The target was the YcgL domain-containing protein GP5015_1015 from unclassified Gammaproteobacteria, possibly represented here by a single domain. The binder was a 124-residue nanobody, numbered sequentially along its chain rather than by an antibody convention. None of these nanobodies was made or assayed, so all structures and effects on binding are predictions.

Target sequence: MQCFVYKSSKKQDMYIYLVEKDQFDCIPEVLREKFGTPIFALEFEFTEGRTLAKEDPATVRQNLETQGFHLQMPDDLDVAGPIDSKYH

Starting nanobody: QVQLQESGGGLVQAGGSLRLSCAASGRTFSLKVMGWFRQAPGKEREFVAAIYLGLDVTYDADSVKGRFAISRDNAKNTVYLQMNSLKPEDTAVYYCAASLNYTPGYLSGLYDYWGQGTQVTVSS

The predicted pose of the binder on its target:
């Protein structure tokens, strides 16, 4: 499948993946507001066996297929990370 | 594997308030979204409210906006639904749900884990 990646204008290291370029309507408004103006970063073909730098490819593919988007947050699952990155 | 347990339901007079709790246990550090749904007899399951844990952002259904509020406990894997100004129409079984993904909170089919439900009955 074709994949389109956008960078957040408001939060560092926050990205959105789409299956259709510039089609943000599938994303809840409250998430779009947090993301800010999307900045197009890259386009790629998401083939079987494709690896991603920070995300599990199977999870990203599933989200794209089921909801039309995938939201990538800064790494907040790292146990050794800053306390402010933990869930509140 | 995550288990969800609702509590706080019961019988209340119209205009009253209740606070529902949903305690999550197991591998809870992976949860991204938690939400509340309700189902009245003979009706489809209806979205009530959701919270995006990593963003600390909430989303409420229009039917409960201004009356219900979802929140979380920082120290525990527990979310709450504060229900104020209750109406007989709010009578339903309330279910807690959780997702491992940042999913649209109103789409019940995208939640990975569900509680058993707690009954809320609002008498006139």
């Amino acid at each position: 499948m074709q994949c389109f990646v956008y960078k957040s204008s408001k939060k560092q290291d926050m990205y959105i993946y789409l299956v259709e370029k510039d089609q943000f309507d599938c994303i809840p408004e409250v998430l779009r507001e947090k993301f800010g103006t999307p900045i197009f970063a890259l386009e790629f073909e998401f083939t079987e066996g494709r690896t991603l730098a920070k995300e599990d490819p199977a999870t990203v593919r599933q989200n794209l297929e089921t909801q039309g988007f995938h939201l990538q947050m800064p790494d907040d699952l790292d146990v050794a990370g800053p306390i402010d990155s933990k869930y509140h | 594997q995550v288990q969800l347990q609702e509590s706080g339901g019961g019988l209340v007079q119209a205009g009253g308030s209740l606070r529902l709790s949903c305690a999550a246990s197991g591998r809870t550090f992976s949860l991204k979204v938690m939400g509340w749904f309700r189902q009245a007899p003979g009706k489809e399951r209806e979205f009530v409210a959701a919270i995006y844990l990593g963003l600390d952002v909430t989303y409420d259904a229009d039917s409960v906006k201004g009356r219900f509020a979802i929140s979380r406990d920082n120290a525990k894997n527990t979310v709450y639904l504060q229900m104020n100004s209750l109406k007989p129409e709010d009578t339903a079984v309330y279910y807690c749900a959780a997702s491992l993904n940042y999913t649209p909170g109103y789409l019940s089919g995208l939640y990975d884990y569900w509680g058993q439900g707690t009954q809320v009955t609002v008498s006139s």

The site combined helical residues (V30, L31, K34, N63, Q67), strand residues (F69, L71) and loop residues (P28, M73) of the target. Nanobody CDR2 lay against target V30, L31, K34 and M73, while CDR3 met target P28, N63, Q67, F69, L71 and M73.

Each mutant was built from, and compared with, the best design so far, called the template. All changes were in the nanobody, and target residues are labelled as such.

## Mutant 1

Y52W/G54I/Y102W ranked worse than the starting template. In CDR2, Y52 had rested against target V30 and L31, and G54 had grazed target M73. In CDR3, Y102 had contacted target L71 and M73, with a backbone hydrogen bond to target Q67. The mutant could not be placed reliably. Every change added bulk, so crowding was plausible.

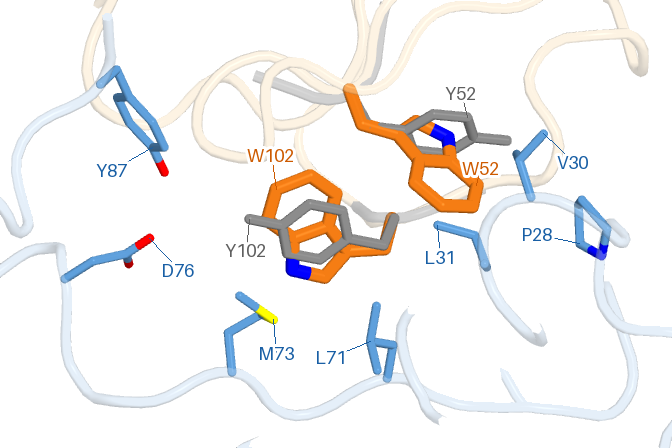
Y102W and Y52W overlaid on the template pose near target V30, L31, L71 and M73, with old side chains gray, new ones orange and target residues blue. In every panel, a dashed line is a polar contact in that particular model; the description keeps to bonds found in a majority of the models.

## Mutant 2

L107R gave a predicted loss. L107, in CDR3, had made no lasting contact with the target, yet exchanging it for a long, positively charged side chain left the binding mode uncertain. The contacts offered no explanation.

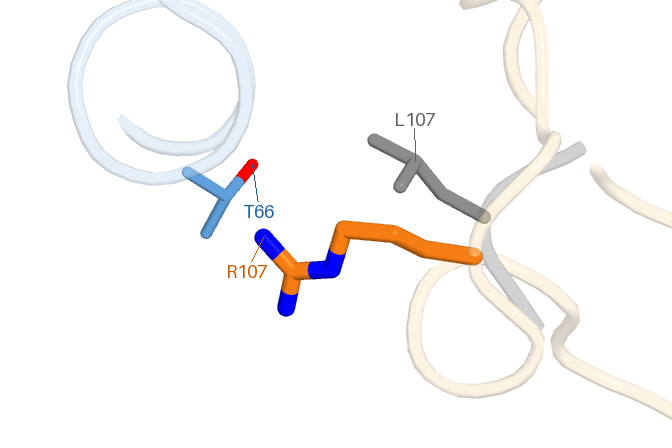
L107R overlaid on the template pose near target T66.

## Mutant 3

Predicted affinity decreased with G54R/L55H/L110T, and no dependable complex emerged. L55 in CDR2 had leaned on target M73, which G54 only brushed, while L110 in CDR3 had skimmed target T66 and Q67. More polar side chains may have suited the nonpolar methionine poorly.

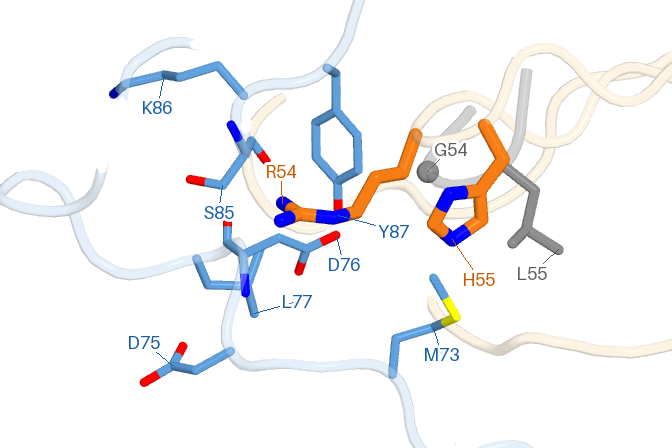
L55H and G54R overlaid on the template pose near target M73, D75 and D76.

## Mutant 4

F29G/T103N/L110S ranked worse, with an unresolved pose. F29 in CDR1 had no regular target partner and L110 was peripheral, but T103 in CDR3 had hydrogen-bonded to target Q67. Either disturbing that contact or removing hydrophobic support from the loops could have been responsible.

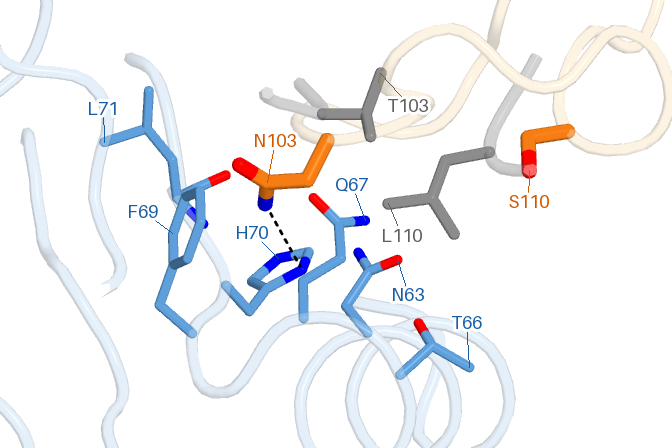
T103N and L110S near target N63, T66 and Q67.

## Mutant 5

L53I left the ranking essentially unchanged and was not kept. Neither isomer at this CDR2 position made steady contact with the target. The pose moved and the hydrogen bond from T103 to target Q67 disappeared, a hint that this bond was dispensable.

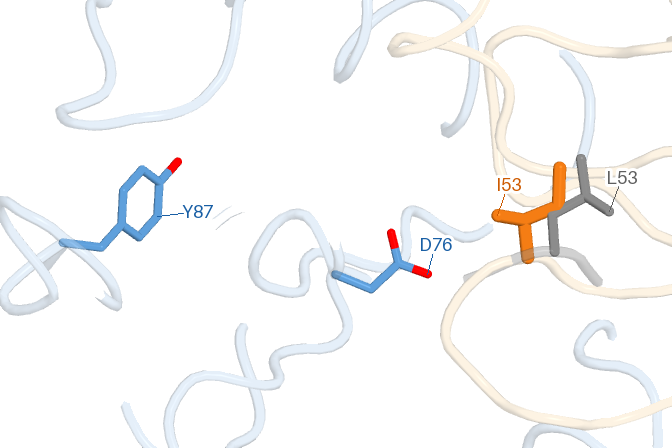
L53I near target D76 and Y87.

## Mutant 6

Y52P/G54D/Y102K produced a predicted loss, and the nanobody's position became uncertain. The aromatic rings that had covered target V30, L31, L71 and M73 were gone, and charges were introduced where the template met target M73. Both effects probably disfavored this hydrophobic surface.

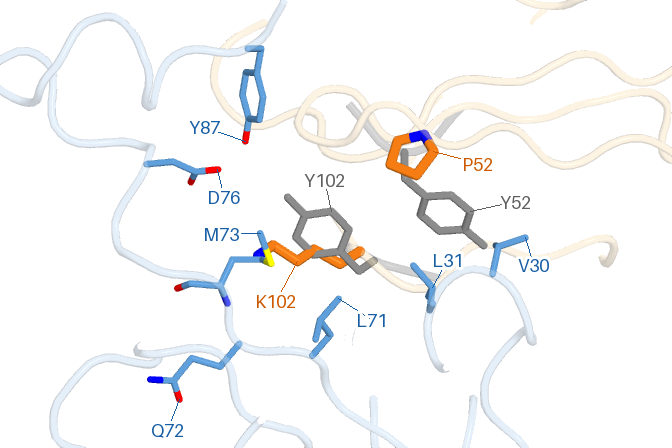
Y102K and Y52P overlaid on the template pose near target V30, L31, L71 and M73.

## Mutant 7

With L55D/Y59L, predicted affinity decreased. In CDR2, L55 had contacted target M73 and Y59 had contacted target V30. No trustworthy pose remained. Burying aspartate against methionine would cost hydration, although the two changes could not be judged separately.

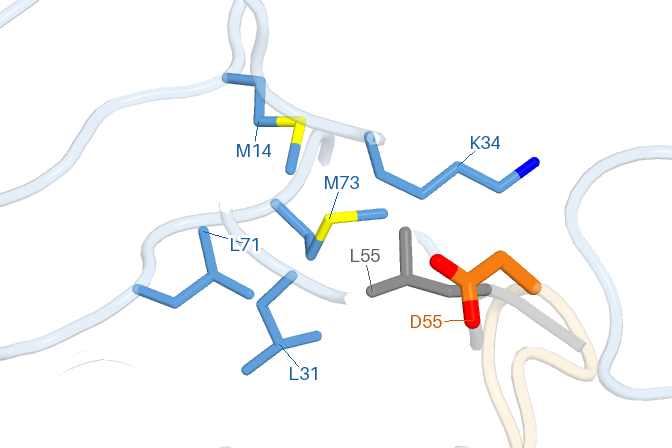
L55D overlaid on the template pose near target M14, K34 and M73.

## Mutant 8

Y102W/Y106H ranked worse and lacked a well-defined binding mode. These CDR3 tyrosines had lain against target L71 and M73 (Y102) and target P28 (Y106). Both replacements were aromatic, suggesting that ring size or polarity mattered at one position or both.

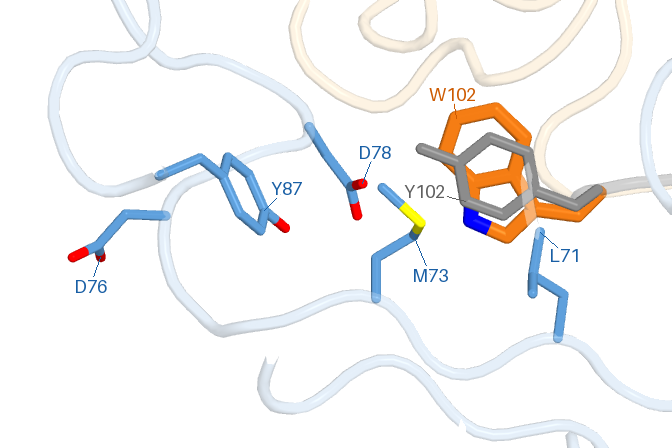
Y102W near target L71, M73 and D76.

## Mutant 9

V57A/N101Q gave a predicted gain and became the template. In CDR3, N101 had simply touched target N63, whereas glutamine, one methylene longer, also formed a hydrogen bond with it. In CDR2, the smaller A57 gave up target V30 but retained target K34. The pose shifted, and L55 also reached target K34. Better amide pairing and a closer CDR2 fit could each have contributed.

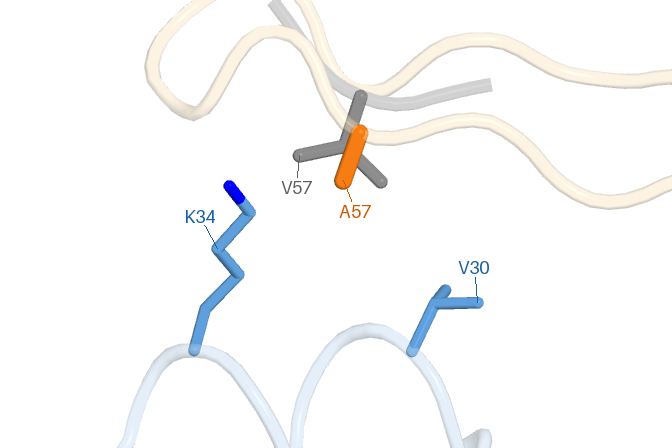
V57A near target V30 and K34.

## Mutant 10

G54M/L55Y/A57Y caused a large predicted loss. L55 had been nestled among target M14, K34 and M73, with A57 beside target K34 and G54 at the edge of target M73. With all three enlarged, the complex could not be modelled with confidence, perhaps because CDR2 no longer fitted.

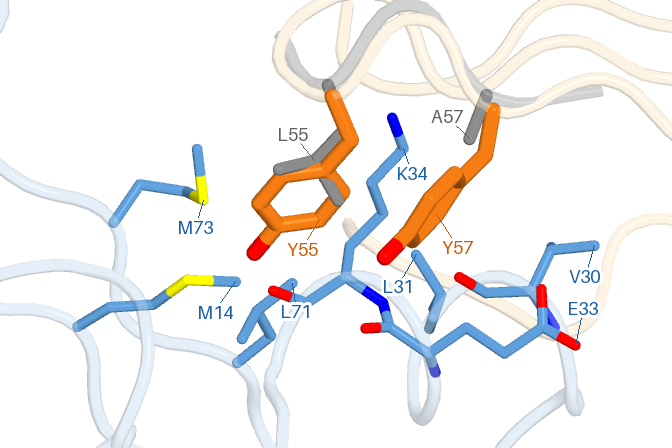
L55Y and A57Y overlaid on the template pose near target M14, K34 and M73.

## Mutant 11

Y59Q ranked better and was carried forward. The tyrosine had pressed against target V30, while the glutamine only brushed target P28 and V30 in a shifted pose. Lighter contact did not itself explain the improvement, but a flexible, polar residue may have let the rest of the interface settle.

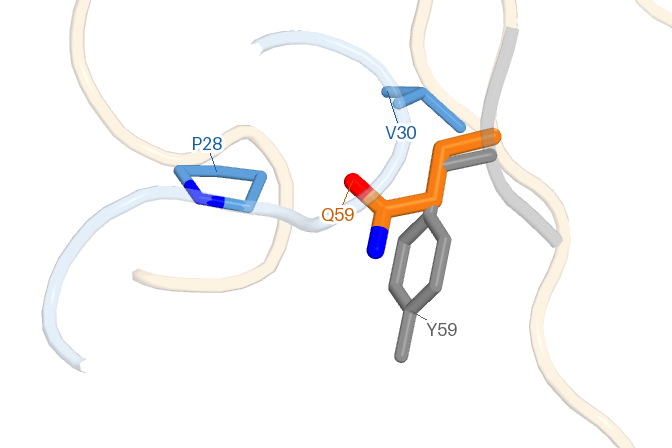
Y59Q near target P28 and V30.

## Mutant 12

S99A/T103V/P104I made no appreciable difference to predicted affinity, so the template stayed. Within CDR3, position 99 remained out of contact, and V103 only grazed target Q67, to which threonine had hydrogen-bonded. I104 kept proline's contacts with target P28, Q67 and F69 and added a backbone hydrogen bond to target Q67. Q101 gained target T59 while Y106 lost target P28, so the effects may have cancelled.

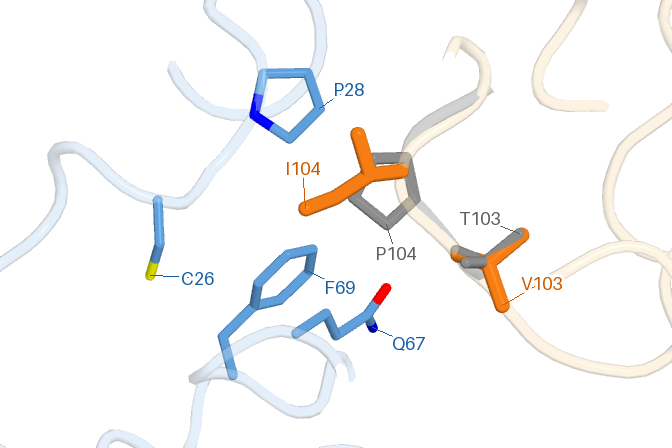
P104I and T103V near target P28, Q67 and F69, with the template overlaid on the new pose.

## Mutant 13

Predicted affinity decreased sharply with Y102M/L110I. M102 preserved the backbone hydrogen bond to target Q67 and the contacts with target L71 and M73, while I110 remained marginal. As the pose shifted, L55 met target K11 and T103 leaned on target Q67. These contacts did not account for the loss, though flexible methionine may have substituted poorly for a rigid ring.

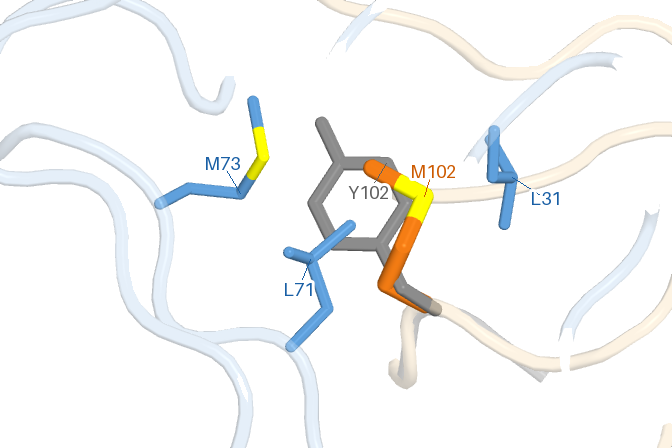
Y102M near target L31, L71 and M73, with the template overlaid on the new pose.

## Mutant 14

G105P ranked worse. The CDR3 glycine had no stable target contact. Proline reached target P28, but Y106 lost its own contact with that residue. The exchange was apparently unfavorable, and proline may also have restricted a turn that needed glycine's freedom.

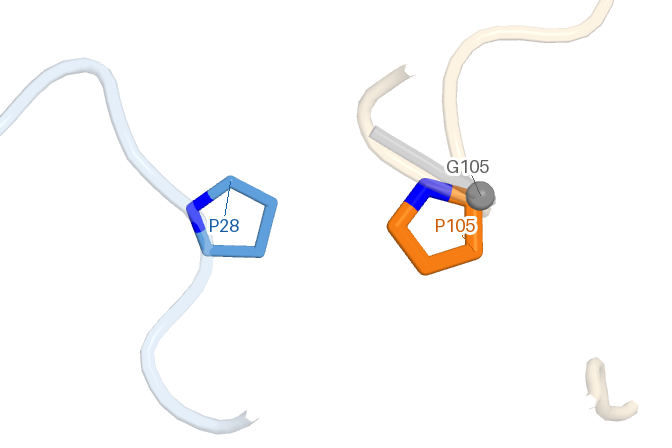
G105P near target P28.

## Mutant 15

A57V/S99G/Q101N brought a large predicted loss. V57 regained target V30, but N101 lacked the hydrogen bond to target N63. The pose moved, and T103 touched target Q67 without hydrogen-bonding to it. The result supported the value of the A57/Q101 pair, although G99, still out of contact, might also have loosened CDR3.

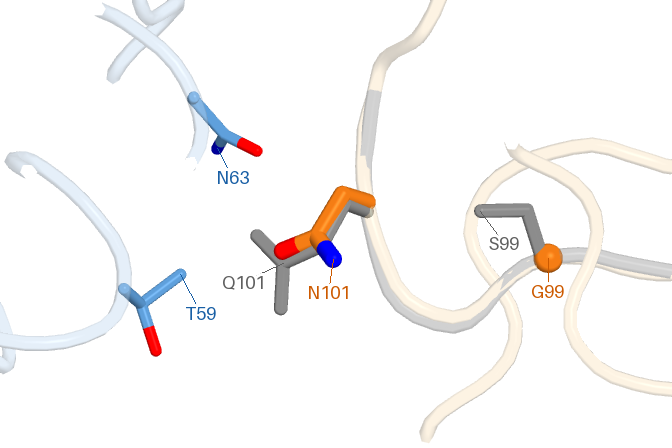
Q101N and S99G near target T59 and N63, with the template overlaid on the new pose.

## Mutant 16

P104I alone decreased predicted affinity. Isoleucine still met target P28, Q67 and F69, but T103 lost its hydrogen bond to target Q67 and Y106 lost target P28. Proline therefore seemed to help position its neighbors. In mutant 12, the accompanying changes had presumably offset its removal.

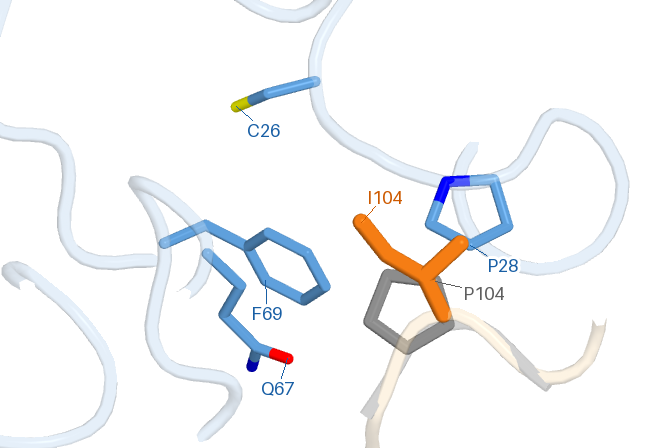
P104I near target P28, Q67 and F69.

## Mutant 17

L100R/T103V/L107R ranked better and became the template. V103 rested against target Q67 in place of threonine's hydrogen bond. Elsewhere in CDR3, R107 lightly touched target T66 and Q67, and position 100 remained without a steady partner. No single change could be credited. L107R alone had given a predicted loss in the starting nanobody, so its effect either depended on context or was outweighed here.

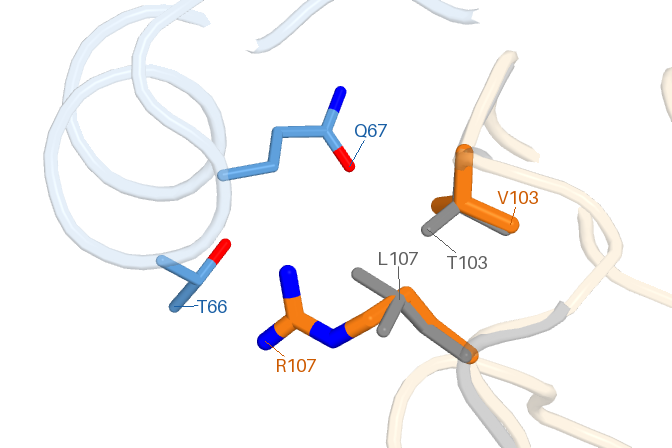
T103V and L107R near target T66 and Q67.

## Mutant 18

Y52R/Y102Q ranked far worse, yielding no reliable complex. Y52 had covered target V30 and L31, and Y102 had covered target L71 and M73. Charged arginine and polar glutamine were probably poor partners for these nonpolar side chains.

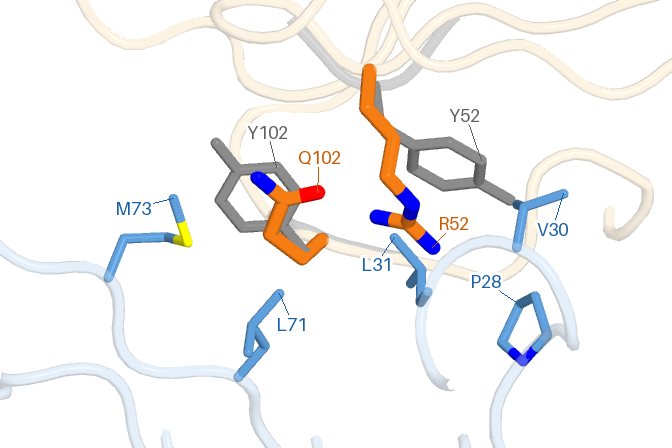
Y102Q and Y52R overlaid on the template pose near target V30, L31, L71 and M73.

## Mutant 19

Y102Q by itself gave a large predicted loss and an indeterminate pose. Glutamine could in principle supply the same backbone hydrogen bond to target Q67, so the missing ring against target L71 and M73 was the likelier cause. Mutants carrying tryptophan, lysine or methionine here had also ranked worse, though always with other changes.

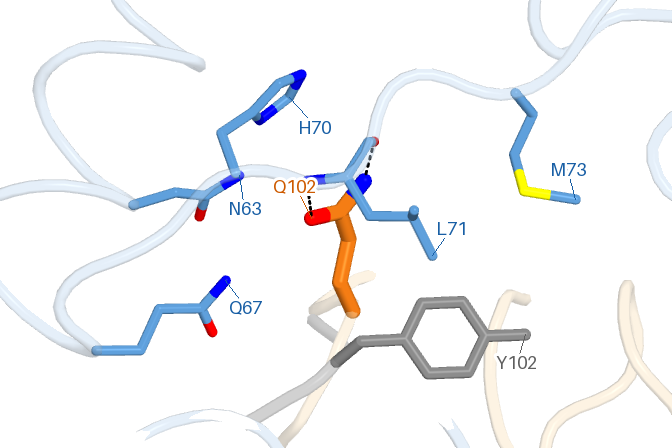
Y102Q near target Q67, L71 and M73.

## The final design

Mutant 17 was the best design overall, differing from the start by V57A/Y59Q/L100R/N101Q/T103V/L107R. It ranked far better than the starting nanobody, and its interface was predicted with moderate confidence.

Final nanobody: QVQLQESGGGLVQAGGSLRLSCAASGRTFSLKVMGWFRQAPGKEREFVAAIYLGLDATQDADSVKGRFAISRDNAKNTVYLQMNSLKPEDTAVYYCAASRQYVPGYRSGLYDYWGQGTQVTVSS

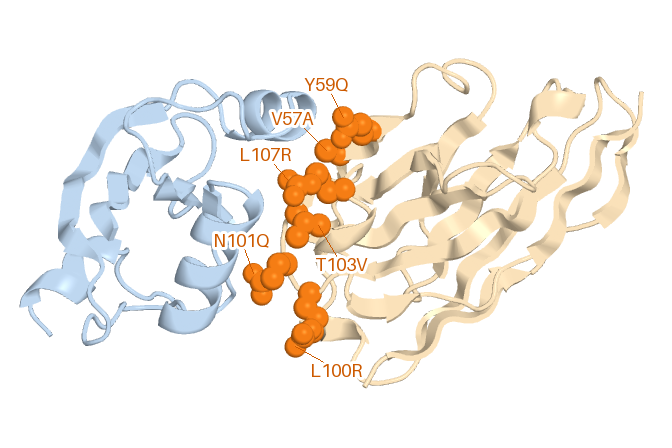
The final complex, with the target pale blue, the nanobody pale orange and side chains that differ from the start as orange spheres.

In CDR3, the predictions favored tyrosine at 102 against target L71 and M73, with its backbone bonded to target Q67. They also favored P104 against target P28, Q67 and F69, followed by a flexible G105 and by Y106 resting on target P28. Glutamine at 101 reached far enough to hydrogen-bond to target N63, while position 103 accepted a small nonpolar valine beside target Q67.

In CDR2, the favored arrangement placed aromatic Y52 on target V30 and L31, aliphatic L55 among target M14, K34 and M73, a small A57 beside target K34, and glutamine rather than tyrosine at 59. Support for Y52, L55, A57, Q101, V103 and Y106 came only from combined changes and was less certain.

The predictions argued against replacing Y102, adding bulk or charge around positions 52 to 55, and making changes that drew Y106 away from target P28.